Target, the putative HTH-type transcriptional regulator YybR from Methanobrevibacter: MNNDKKAGKCPMELAMELISRKWVIQILRDMFFRKKRFNEFKDGKSNLSNKVLSNCLKEMEENGLISRNSDENNQSIDYTLTDKGKKLNKVIYELAMFTLTTDLGNDFYDDETKIELENIFKNTLINNY

Starting binder, a 124-residue nanobody: AVQLQASGGGFVQPGGSLRLSCAASGFIFRLYDMGWFRQAPGKEREFVSYISAFSGNTYYEDSVKGRFTISRDNSKNTVYLQMNSLRAEDTATYYCAAVPSFISSSNEENWDYWGQGTQVTVSS

In silico complex, binder last:
Amino acid sequence: MNNDKKAGKCPMELAMELISRKWVIQILRDMFFRKKRFNEFKDGKSNLSNKVLSNCLKEMEENGLISRNSDENNQSIDYTLTDKGKKLNKVIYELAMFTLTTDLGNDFYDDETKIELENIFKNTLINNY
Amino acid sequence: AVQLQASGGGFVQPGGSLRLSCAASGFIFRLYDMGWFRQAPGKEREFVSYISAFSGNTYYEDSVKGRFTISRDNSKNTVYLQMNSLRAEDTATYYCAAVPSFISSSNEENWDYWGQGTQVTVSS
């Protein structure tokens, strides 16, 4: 009988249920950046164990953000963004732009580096979507 | 124009060592991940190693771990592959590759720029 909804729940809280687990945003970034195989997601994540990565990918699939694709002909497993997962492209882009356009980036990047990184993120996340 | 010039290959006996170099031009080297791939006759090209531009983290294919060391020198726009304890199975053409940071992986399809390669032959 009762289909209860929590009154006043911010849309951000619903999104955070999907993306706030450690590594999820970085794995989504990697998939926008052409990575699709299990071992490719371990790059740059030295404290990411195989068990944690496997559980993270399973949860992302259950949440509808990614698909696990097995191709019996070539016997490989690829992980790709779903249409739902692809809608997070601007979130990843704006996280990068926050770093590059505020004083946080000034401690890491000179102006030439910022411009090149802005181009990389824009081309990958905005111009291709 | 982007150029990647690999060198340092040659003939070596099993157990020997070689050091490959790859000089890069035409892009801002410190912003690019650099890698090495190899292809033996009759086989598909396979991943050997890459090094991240920002973190300096290194990654190796399992069969070369502990024997090969990738490094980079940003002042010389050059990536190196130190190959120790060489085996006959390491015989291949070795190619360097480059891609903007964050895109590199063991998957050769992710790499944008490729050198012409240098031959390594390990034979007694």

The site on the target comprised the helical residues R29, D30, F33, E40, E112, T113, E116, L117, I120 and F121, together with the loop residues R34 to R37, D43 and G44. Initially, the binder's CDR1 lay against the acidic stretch around E112, CDR2 reached D43 and L117, and CDR3 covered hydrophobic F33, I120 and F121 and the adjoining basic loop. Residues are numbered sequentially along each chain, not by an antibody scheme. All structures and changes in binding were predicted computationally, and none was measured at the bench.

Step 1 made three mutations in the starting binder: L to K at position 31, F to I at position 54 and E to D at position 109. L31 had rested against target T113 and E116, F54 against Y109, T113 and L117, and binder E109 had paired with target K36. The variant ranked about level with the start, which remained the current lead. K31 kept only E116, I54 kept only L117, and D109 switched to target R37. Elsewhere, CDR1 lost contacts while CDR3 gained some, so the effects may have cancelled.

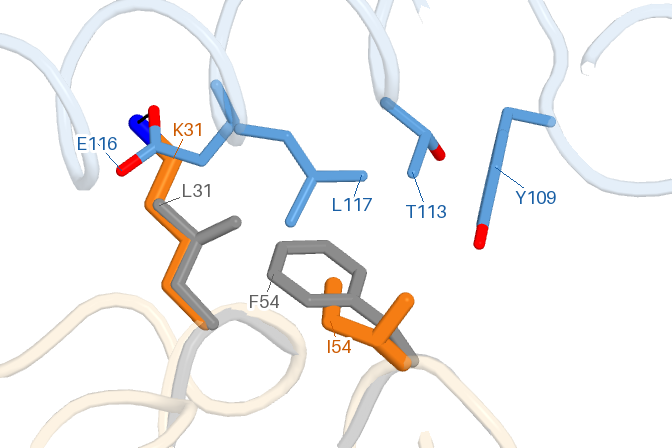
F to I at position 54 and L to K at position 31 near target Y109, T113, E116 and L117, with the old binder overlaid on the new pose (old side chains gray, new orange, target blue). In every panel, a dashed line is a polar contact in that particular model; the text goes by what most predictions agree on, which may be fewer bonds.

Step 2 changed S to I at position 104 in CDR3, where the serine backbone had hydrogen-bonded to target K35. Predicted binding was weaker. The variant could not be placed reliably on the target, but a branched side chain may have been too bulky for this part of the loop.

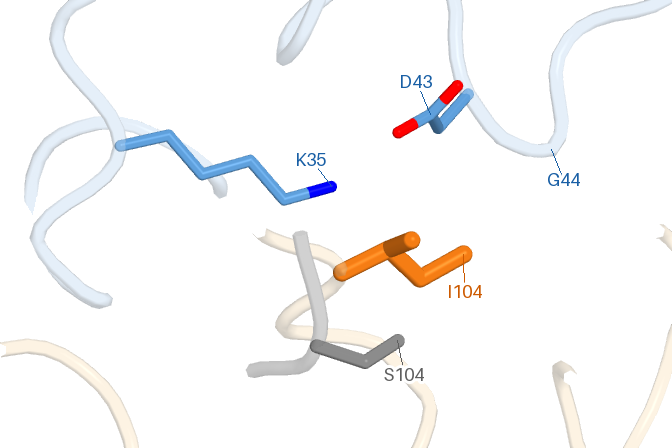
S to I at position 104, with target K35, D43 and G44.

Step 3 introduced S to G at position 52, a CDR2 residue without a consistent target contact. The variant ranked lower. Its binding geometry was uncertain, and the contacts offered no explanation, although glycine might have loosened CDR2.

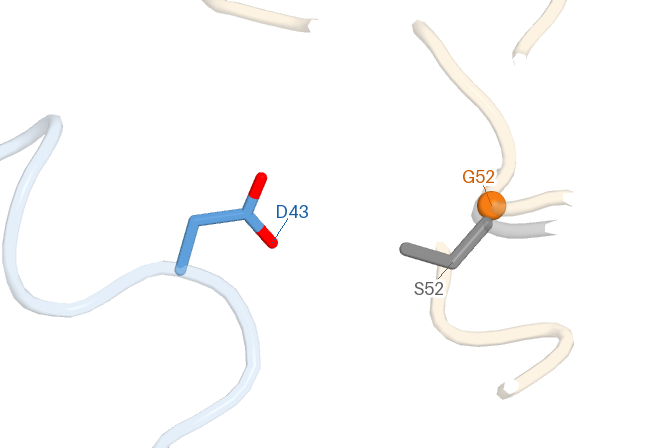
S to G at position 52, with target D43.

In step 4, the mutation was I to L at position 28 in CDR1, which had leaned on target E112. Predicted binding was essentially unchanged, and the current lead was retained. Leucine touched the same residue, suggesting that either isomer could lie along the glutamate's aliphatic stem.

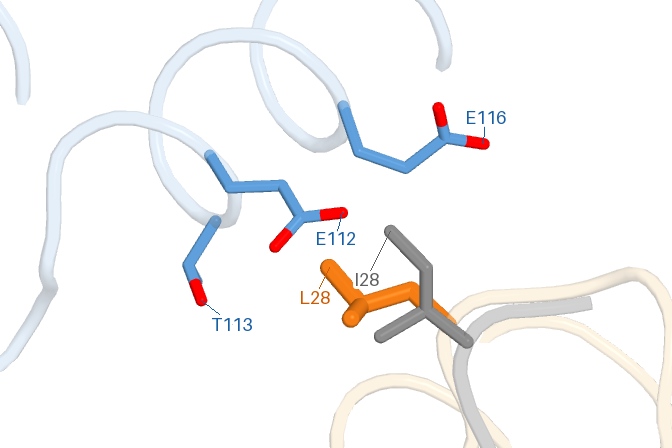
I to L at position 28, with target E112, T113 and E116.

Step 5 tested S to D at position 104, the site of the backbone bond to target K35. This mutation was expected to hurt. No dependable model of the complex emerged. Aspartate may have been too large, and its charge may have suited the target's nearby acidic residues poorly.

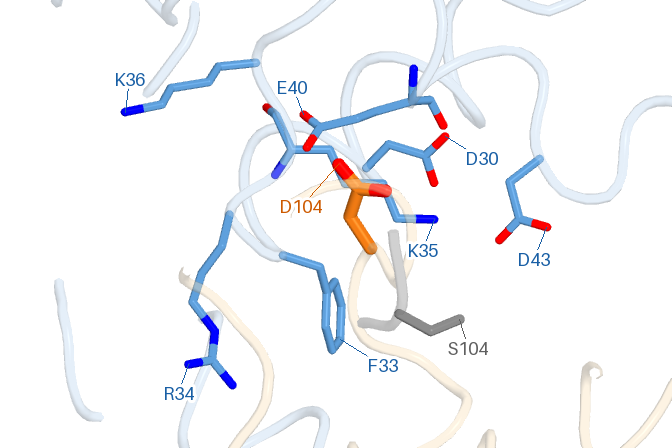
S to D at position 104, overlaid on the earlier design's pose, with target residues including K35, E40 and D43.

Step 6 combined R to L at position 30 with F to Q at position 102. In CDR1, R30 had formed salt bridges with target D110 and E112 and a hydrogen bond to T113, while in CDR3, F102 had nestled against target F33 and F121. The pair was predicted to destabilize the complex, and the new contacts could not be assigned. Loss of the charge pairing, the aromatic packing or both could have been responsible.

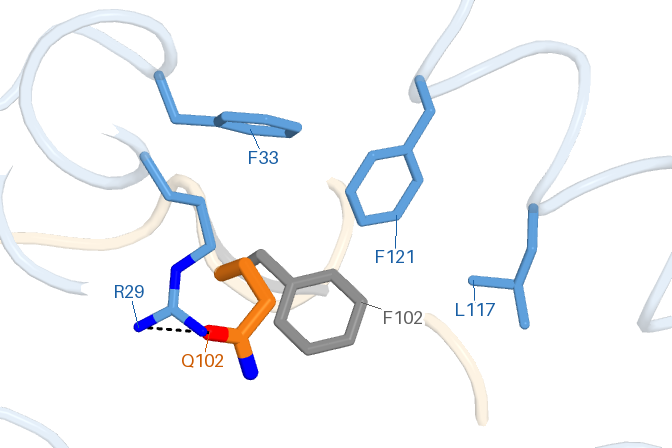
F to Q at position 102, with target R29, F33, L117 and F121.

Step 7 brought together Y to H at position 50, Y to I at position 59 and S to G at position 106. Both CDR2 tyrosines had lain against target D43, with Y50 hydrogen-bonding to it and Y59 to the backbone of G44. Binder S106 had only grazed target E40. The modelled interaction got weaker, with no well-defined arrangement of the partners. The shorter side chains perhaps failed to reach the D43 loop, though no mutation could be blamed individually.

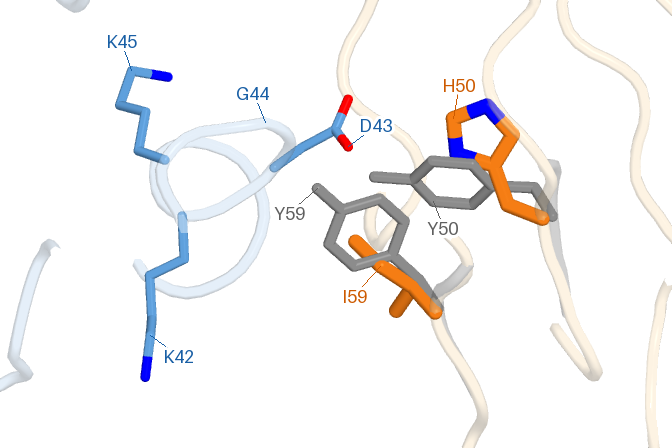
Y to I at position 59 and Y to H at position 50, overlaid on the earlier design's pose, with target K42 through K45.

Step 8 substituted S to W at position 104, replacing the serine whose main chain bonded to target K35. The design ranked below the current lead. Its placement was unreliable, but the result was consistent with too little room for a large ring.

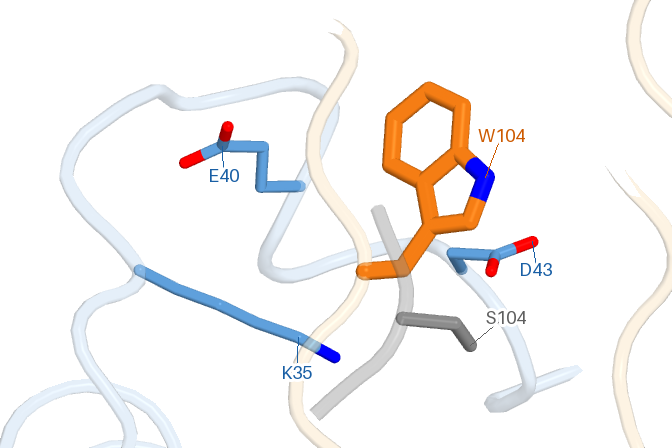
S to W at position 104, with target K35, E40 and D43.

Step 9 made the single mutation Y to L at position 50, where tyrosine had both touched and hydrogen-bonded to target D43. Weaker binding was predicted, without a trustworthy structure. Leucine has neither the ring nor the hydroxyl, either of which may have supported CDR2 in this design.

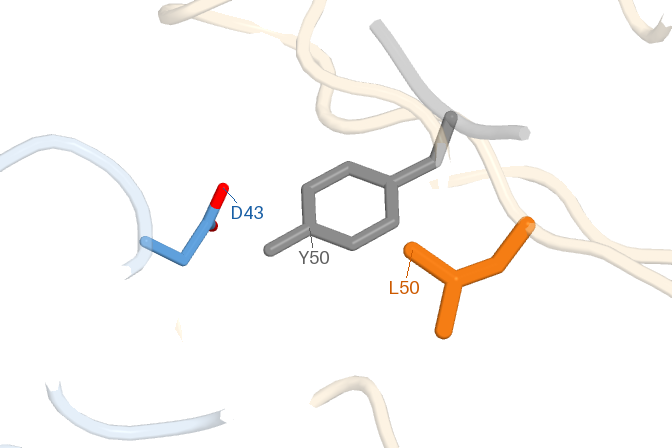
Y to L at position 50, with target D43.

Step 10 changed S to G at position 104, again at the backbone contact with target K35. Predicted binding was far stronger, and the variant became the current lead. Glycine preserved that hydrogen bond, while binder F54 lost its contact with target Y109, so the contacts alone did not explain the gain. Given that isoleucine, aspartate and tryptophan had all ranked lower, removing the side chain probably relieved crowding or allowed a more favorable backbone turn.

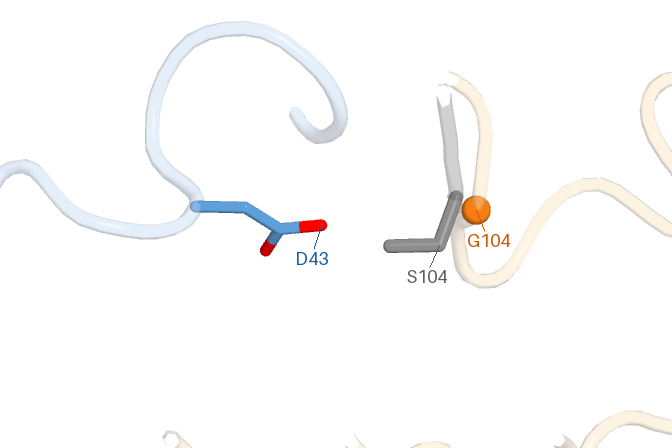
S to G at position 104, with target D43.

Step 11 added R to K at position 30, F to Y at position 102 and D to Y at position 112. In the current lead, R30 bonded to target E112 and T113, F102 sat among target F33, L117 and F121, and D112 of CDR3 formed a salt bridge with target R34. The variant ranked far lower. K30 and Y112 merely brushed T113 and R34, respectively, and Y102 lay against R29 and F121. The bonds from binder Y50 to D43 and binder E109 to K36 also disappeared. Lost charge pairs and a hydroxyl in a hydrophobic patch were both plausible causes.

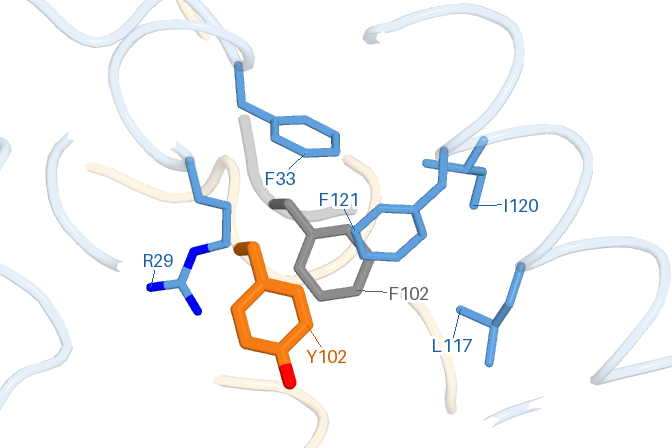
F to Y at position 102, with target R29, F33, L117, I120 and F121.

Step 12 comprised F to M at position 102, S to H at position 106 and D to Q at position 112. F102 had occupied the hydrophobic patch, S106 had lacked a regular partner, and D112 had paired with target R34. Together the mutations were predicted to destabilize the complex severely. M102 retained target F33 and F121 and made a backbone bond to K35, and H106 reached E40, but neither Q112 nor binder I103 held R34. Losing the grip on that arginine was a likely cost, although it could not be separated from the other changes.

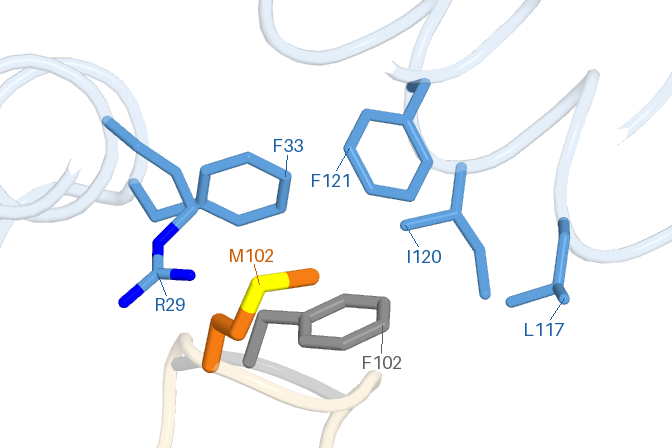
F to M at position 102, with target R29, F33, L117, I120 and F121.

Step 13 introduced I to R at position 28, R to L at position 30 and I to E at position 103. I28 had contacted target E116, R30 had bonded to E112 and T113, and I103 in CDR3 had covered F33 and R34. The modelled interaction became much weaker. R28 took over the partners of R30, and E103 formed a salt bridge with R34, while binder E109 lost its bridge to K36. These exchanges did not readily account for so large a drop, but placing a carboxylate against F33 may have carried a desolvation cost.

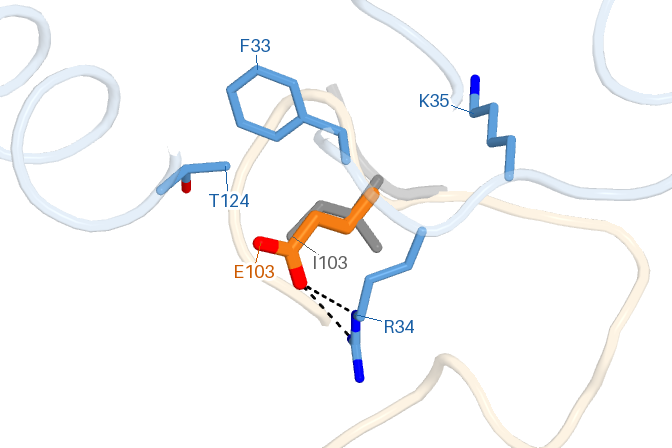
I to E at position 103, with target F33, R34, K35 and T124.

Step 14 combined R to S at position 30, I to T at position 103 and N to D at position 107. R30 had engaged target E112 and T113, I103 had rested on F33 and R34, and N107 in CDR3 had only skimmed K36, R37 and E40. The variant ranked higher and became the current lead. D107 formed salt bridges with K36 and R37, despite sitting near the like charge of E40. T103 touched R34, and S30 had no persistent partner. The binder also shifted, gaining hydrogen bonds from Y32 and the I28 backbone to target E116, while giving up the Y50 bond to D43 and some packing by F54 and F102. The new charge pairs may have outweighed these losses, but no mutation was tested alone.

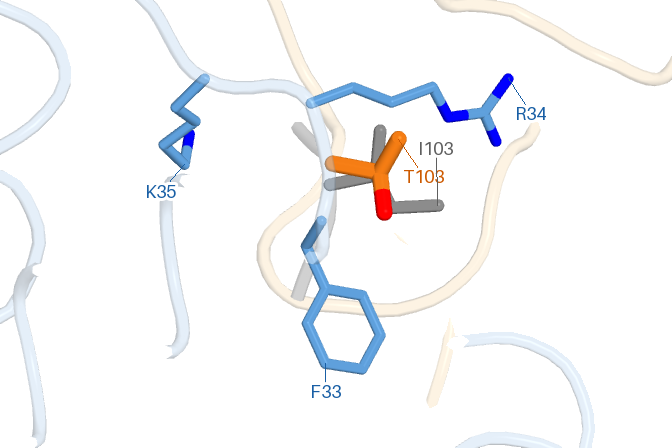
I to T at position 103, with target F33, R34 and K35.

Step 15 made two CDR3 mutations, S to M at position 101 and S to N at position 105. S101 had made glancing contact with target F33, and S105 had hydrogen-bonded to E40. The pair was predicted to stabilize the complex and was carried forward. N105 kept the bond to E40 and added packing against it, whereas M101 only lightly touched F33 and L117. Binder F102 regained target F121 and replaced G104 as the backbone partner of K35, F54 met target G44, and D107 no longer crowded E40. A better-seated loop was a possible explanation, with neither mutation's share established.

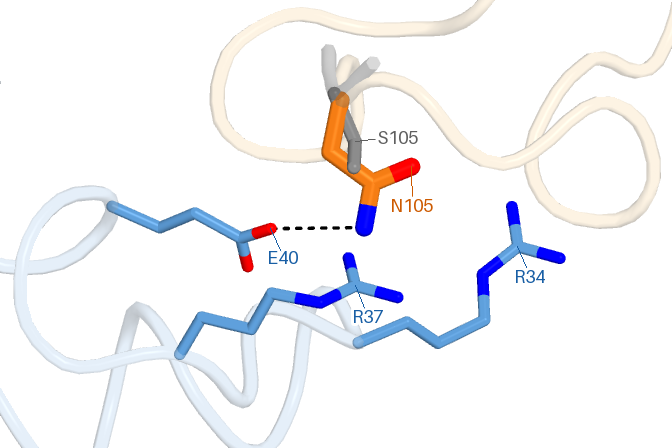
S to N at position 105, with target R34, R37 and E40.

Step 16 tested I to V at position 28, N to D at position 105 and D to K at position 107. I28 had spanned target E112, T113 and E116, N105 had bonded to E40, and D107 had bridged K36 and R37. This combination was expected to hurt greatly. V28 still touched E112 and E116, but D105 and K107 made no lasting contacts. Repulsion was a likely contributor, since an acid now stood in the position facing E40 and a base in the position facing K36 and R37.

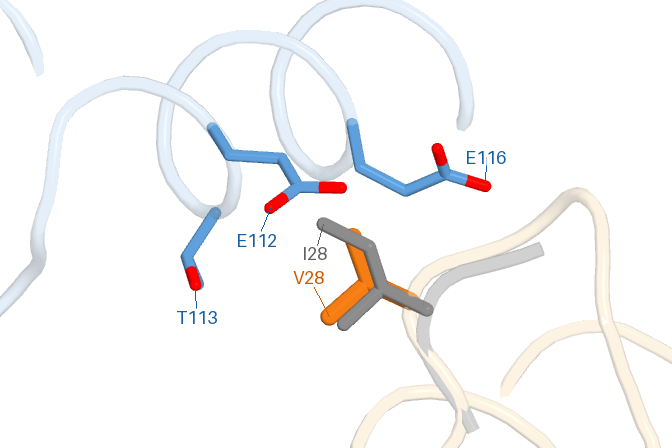
I to V at position 28, with target E112, T113 and E116.

The best design overall came from step 15 and ranked far above the start, with a confidently modelled interface. It carried the new residues S30, M101, T103, G104, N105 and D107.

Final sequence: AVQLQASGGGFVQPGGSLRLSCAASGFIFSLYDMGWFRQAPGKEREFVSYISAFSGNTYYEDSVKGRFTISRDNSKNTVYLQMNSLRAEDTATYYCAAVPMFTGNSDEENWDYWGQGTQVTVSS

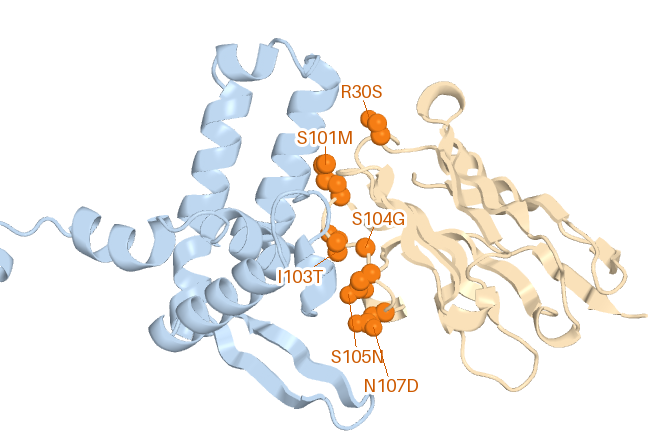
The whole final complex, with the target pale blue, the binder pale orange and side chains differing from the start as orange spheres.

Overall, the predictions favored a CDR3 with glycine at position 104, the only individually isolated gain, and with aspartates at positions 107 and 112 facing target K36, R37 and R34. They also favored a neutral hydrogen-bonding residue at position 105 beside target E40, with P100 on target I120 and F102 against F33 and F121. In the best design, CDR1 laid aliphatic I28 and L31 along the target helix and bonded to E116 through Y32, while CDR2 surrounded target D43 with polar S52, S55, N57 and Y59. Arginine at binder position 30 was dispensable in that setting.

The predictions disfavored side chains larger than serine at position 104 and, in the starting design, leucine at 50 or glycine at 52. On the less direct evidence of combined mutations, they also disfavored replacing binder F102 or D112, placing an acid at position 103 or 105, or putting a positive charge at position 107.